# Ranking minibinder variants against a pentapeptide repeat protein

The target is a pentapeptide repeat-containing protein from Thermomonosporaceae.

Target sequence: MDVRQIRHATILLPSDDPGQRTRGDQPPARGDITDLHVHGADWSRLQATERRISGCHLTNVSLAQAHLEDARVTNTRFTDCDLASARWTNLKLDRCAFSGTRLTGLHATGSLAFLDCTLREATIEDSRLDGAVFADCPMPQTQLARTTMRGADLRGSGLTGLAGAACLAGAIIEGSQIPQLTEAFLADLDIKVEP

Starting minibinder: LSPEEMAAILQKLVIEIGLILIKLILMVQKLKKGEPIDREEFERQKRKYEEHESSPEKRRLMNKDAKGYLKAAGKQLKKVEKLIKENN

The structures and binding effects described here, however plausible, are computed predictions and have not been measured.

## 1. V14I

V14I scores about the same as the starting design, which remains the parent, the best design so far. In binder helix 1, V14 only grazes target P179, whereas isoleucine, one carbon larger, rests against it. The closer contact brings no predicted gain.

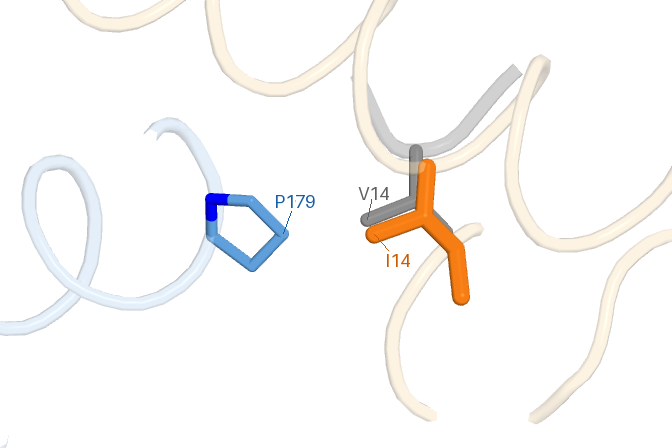
V14I beside target P179, with the old side chain in gray, the new one in orange and the target in blue. Each close-up shows one of several predicted models, with close polar atoms joined by dashes; the description keeps to bonds found in a majority of the models.

## 2. I22Y

I22Y is strongly disfavored by the calculation. In the parent, this helix 1 isoleucine nestles among target I178, L181, T182 and F185, a largely nonpolar patch. The tyrosine candidate cannot be placed reliably, so its contacts are unknown. A rigid ring with a polar tip may fit poorly where a branched aliphatic side chain sits well.

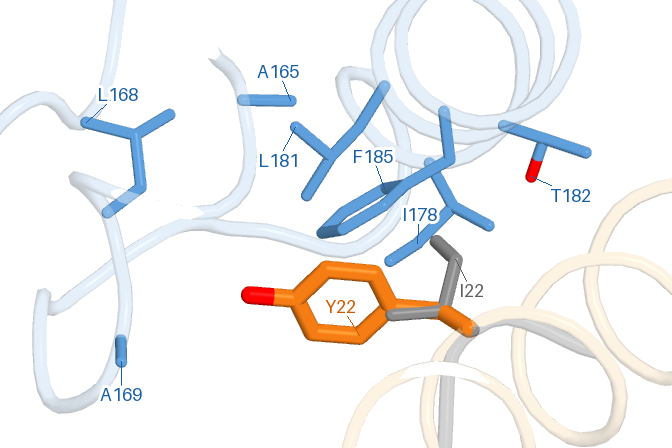
I22Y overlaid on the parent's pose, with target residues including I178, L181, T182 and F185.

## 3. L19I

L19I leaves predicted binding essentially unchanged and is not kept. Isoleucine turns a glancing contact between helix 1 and target I178 into a fuller one. Nearby, binder L21 gains target T182, while binder I25 trades target L189 for I191. These shifts may amount to an equivalent way of packing the same helix.

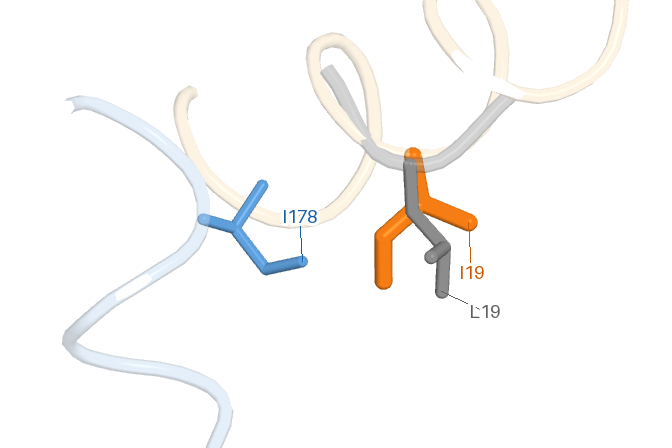
L19I next to target I178.

## 4. Q76V

The Q76V candidate scores level with the parent, so glutamine stays. Q76, in binder helix 4, only brushes target I191, and the shorter valine makes no lasting contact. The original contact probably contributes little.

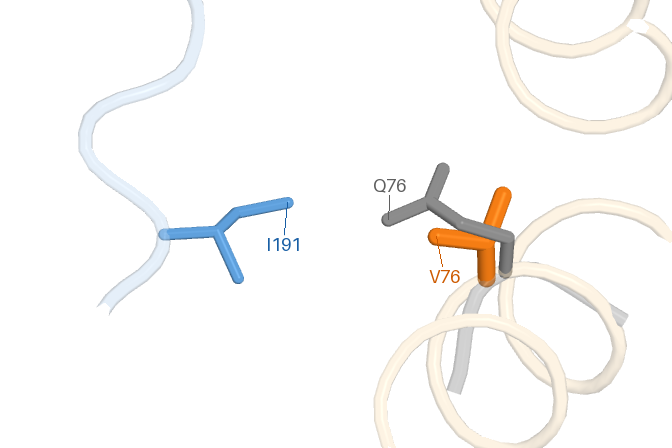
Q76V shown with target I191.

## 5. Y69S

Y69S is predicted to bind worse. From helix 4, the parent's tyrosine lies against target T182, E183 and L186 and forms a hydrogen bond with E183. The serine candidate yields no dependable binding geometry. Serine retains a hydroxyl group, but probably lacks both the reach and the broad surface needed to replace tyrosine.

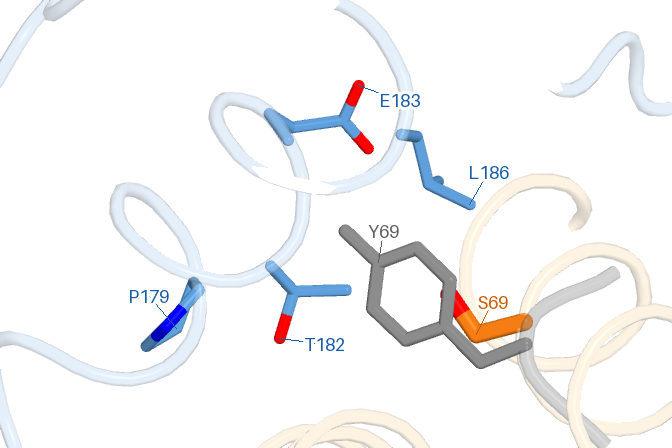
Y69S with target P179, T182, E183 and L186.

## 6. I22W

I22W scores below the parent. Its position on the target is uncertain, leaving it unclear what replaces isoleucine's contacts with target I178, L181, T182 and F185. Tryptophan is larger than tyrosine yet is penalized less, which suggests that bulk alone does not explain this position's preferences.

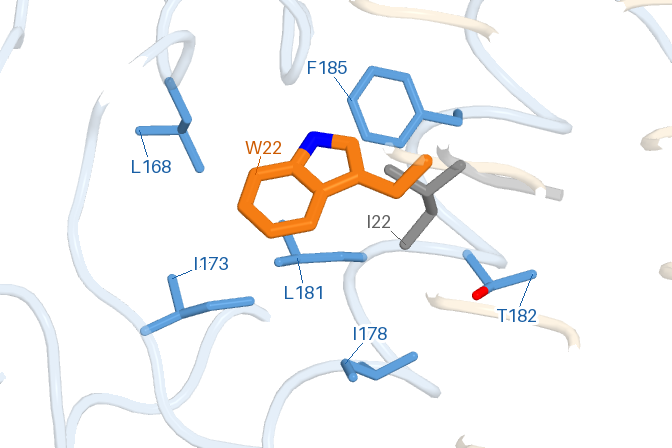
I22W among target L168, I173, I178, L181, T182 and F185.

## 7. Q29L

Q29L is predicted to stabilize the complex, and this candidate becomes the parent. The helix 1 glutamine lightly touches target L189; leucine lightly touches both L189 and A166. A moderately sized nonpolar side chain may suit these nonpolar neighbors better than an amide does, although such faint contacts offer only a partial explanation.

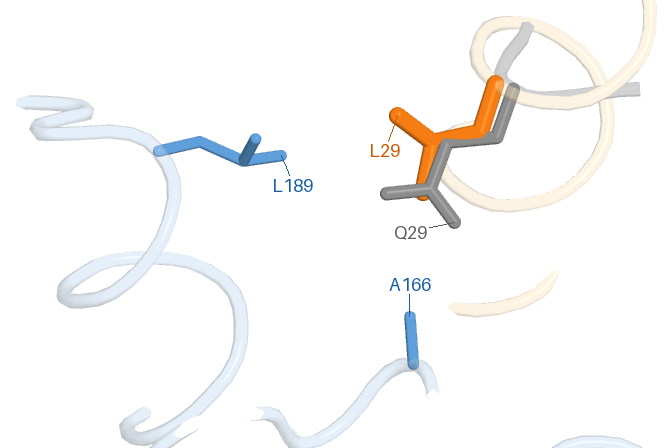
Q29L near target A166 and L189.

## 8. L29Y

L29Y is disfavored relative to the new parent, so leucine is retained. No trustworthy model of the complex emerges to compare with leucine's light contacts on target A166 and L189. Since leucine outranks both glutamine and tyrosine, this site may prefer a side chain without a polar end.

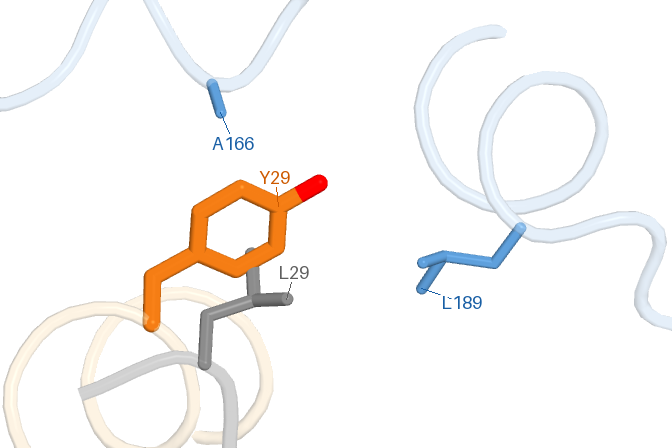
L29Y near target A166 and L189.

## 9. Q76W

Q76W is predicted to destabilize the complex. Where glutamine skims target I191, tryptophan presses against both L189 and I191. The contacts alone do not explain the loss, though accommodating the large ring could carry a cost. More contact need not mean better predicted binding.

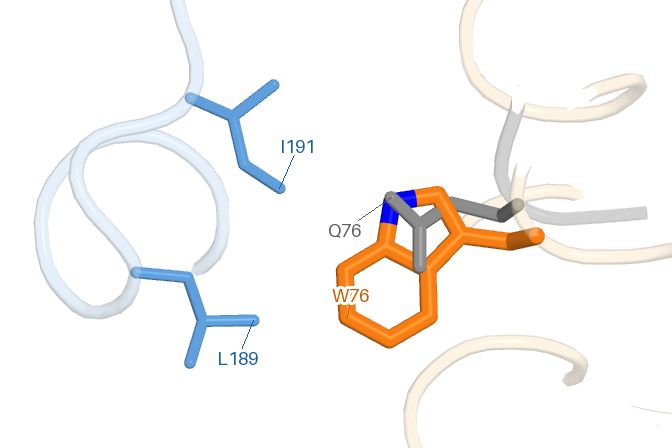
Q76W with target L189 and I191.

## 10. V14W

The calculation disfavors V14W. In the current parent's model, V14 sits against target P179, while the tryptophan candidate has no well-defined placement. Given that isoleucine is tolerated here, the space beside the proline may accept a small extension but not a large double ring.

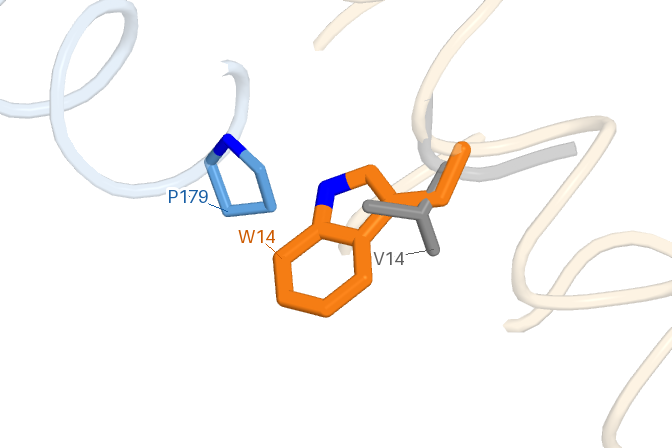
V14W beside target P179.

## 11. Y69S

Y69S, now made in the parent carrying Q29L, again scores lower. This time serine is modelled making only marginal contact with target T182 and V193. Tyrosine's packing against target T182, E183 and L186 is lost together with its hydrogen bond to E183. Both losses probably matter, but this mutation cannot separate them.

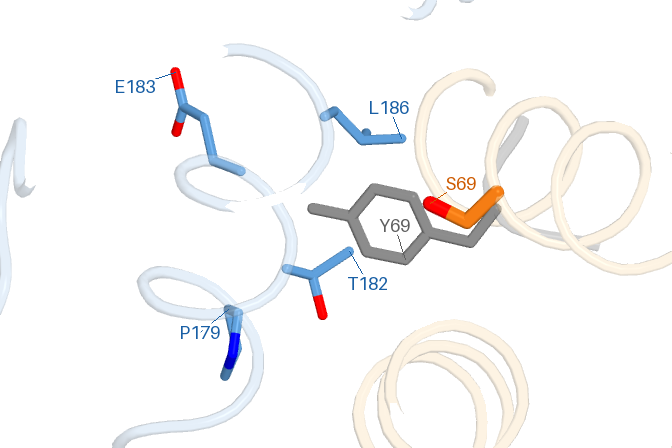
Y69S in the Q29L background, with target P179, T182, E183 and L186.

## 12. A72V

A72V is predicted to bind far better and is carried forward with Q29L. In helix 4, alanine scarcely reaches target L186 and I191, whereas valine settles against I191. Its two additional methyl groups plausibly fill a gap beside that hydrophobic side chain. The gain comes even though binder L21 loses its packing against target L186.

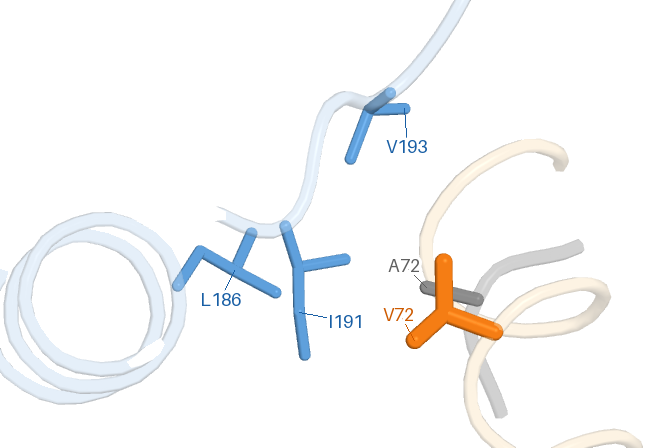
A72V with target L186, I191 and V193.

## 13. I22S

I22S scores far below the new parent. Serine keeps contact with target F185 and forms a hydrogen bond to target T182, as does the backbone of binder G18. However, isoleucine's packing against target I178 and L181 disappears. The new hydrogen bonds apparently cannot make up for a poorly filled nonpolar site.

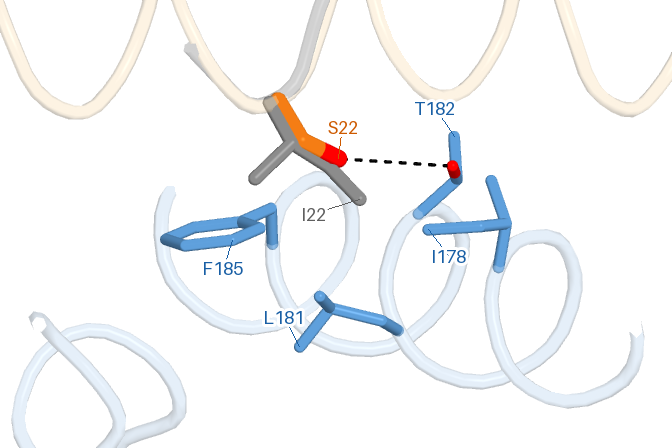
I22S among target I178, L181, T182 and F185.

## 14. I22M

I22M is predicted to bind much worse. Methionine meets the same target residues as isoleucine, namely I178, L181, T182 and F185, so the contact partners do not explain the drop. Taken with the aromatic and serine candidates, this suggests that the site needs isoleucine's compact, branched shape as well as its hydrophobicity.

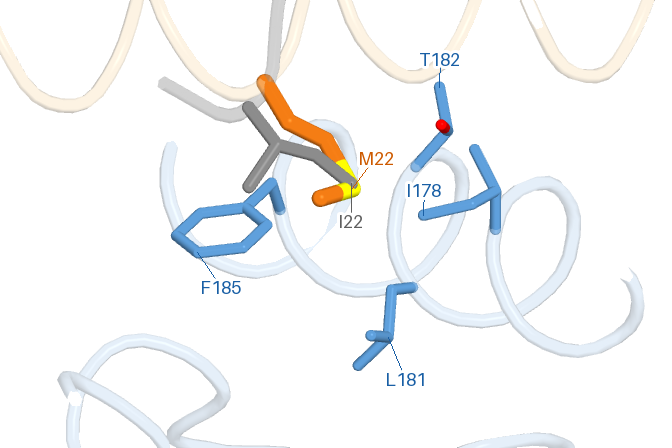
I22M among target I178, L181, T182 and F185.

## 15. G18E

G18E is neutral in the calculation and is not adopted. The helix 1 glycine hardly meets target I178 and T182, while glutamate lies against both. Binder Y69 also gains target V193, but binder I15 loses target G175 and binder I22 loses target I178. The gains and losses may simply cancel.

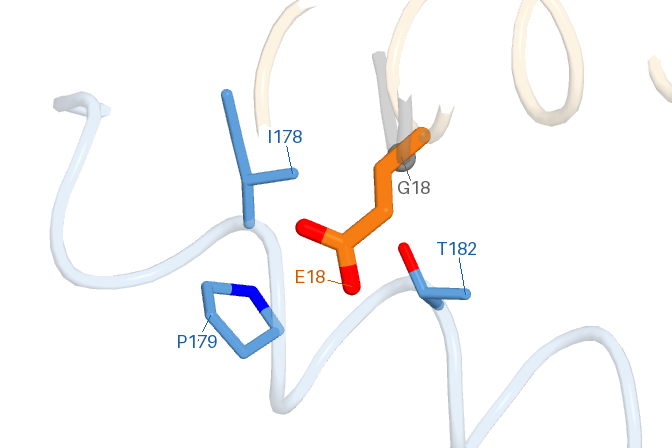
G18E with target I178, P179 and T182.

## 16. L10Q

L10Q is favored by the calculation and is kept. Neither leucine nor glutamine at this helix 1 position makes a persistent contact with the target, so the interface offers no direct explanation. One possibility is that the position faces solvent, where a polar side chain would be more suitable.

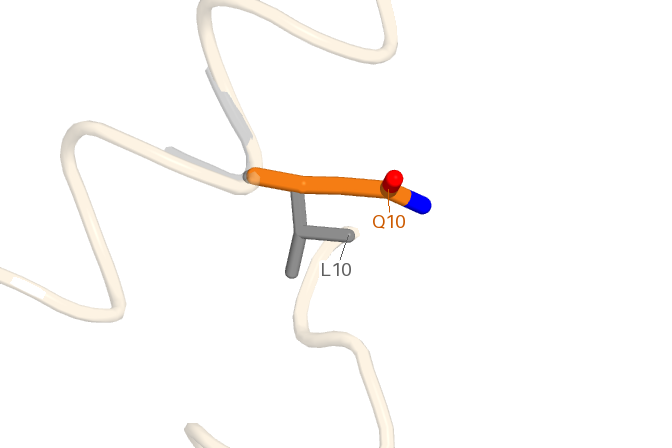
L10Q on the binder, with no target residue close enough to be drawn.

## What the predictions favor

The best design overall is candidate 16, which combines L10Q, Q29L and A72V and is predicted to bind far better than the start, with a confidently modelled interface.

Final sequence: LSPEEMAAIQQKLVIEIGLILIKLILMVLKLKKGEPIDREEFERQKRKYEEHESSPEKRRLMNKDAKGYLKVAGKQLKKVEKLIKENN

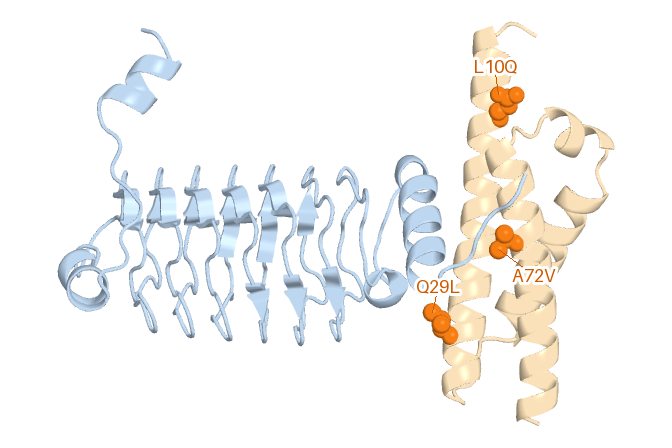
The final complex, with the target in pale blue, the binder in pale orange and the side chains changed by L10Q, Q29L and A72V as orange spheres.

The predictions favor a binder that covers the target's largely helical C-terminal region with well-fitted nonpolar side chains. On helix 1, position 22 calls for isoleucine against target I178, L181, T182 and F185. Aliphatic residues extend this surface: binder I15 meets target G175, I178 and P179, L19 meets target I178, I25 meets target F185 and L189, and L26 meets target A166 and F185. Of these supporting positions, only 19 is varied, and it also accepts isoleucine.

On helix 4, the calculation prefers tyrosine at 69, which combines ring packing with a hydrogen bond to target E183, and valine at 72 against target I191. Outside the main contacts, it favors leucine at binder position 29 and glutamine at 10.

The predictions argue against aromatic residues, serine or methionine at binder position 22, serine at 69, tyrosine at 29 and tryptophan at 14 or 76. On this target, a side chain's fit appears to matter more than its size or the number of residues it touches.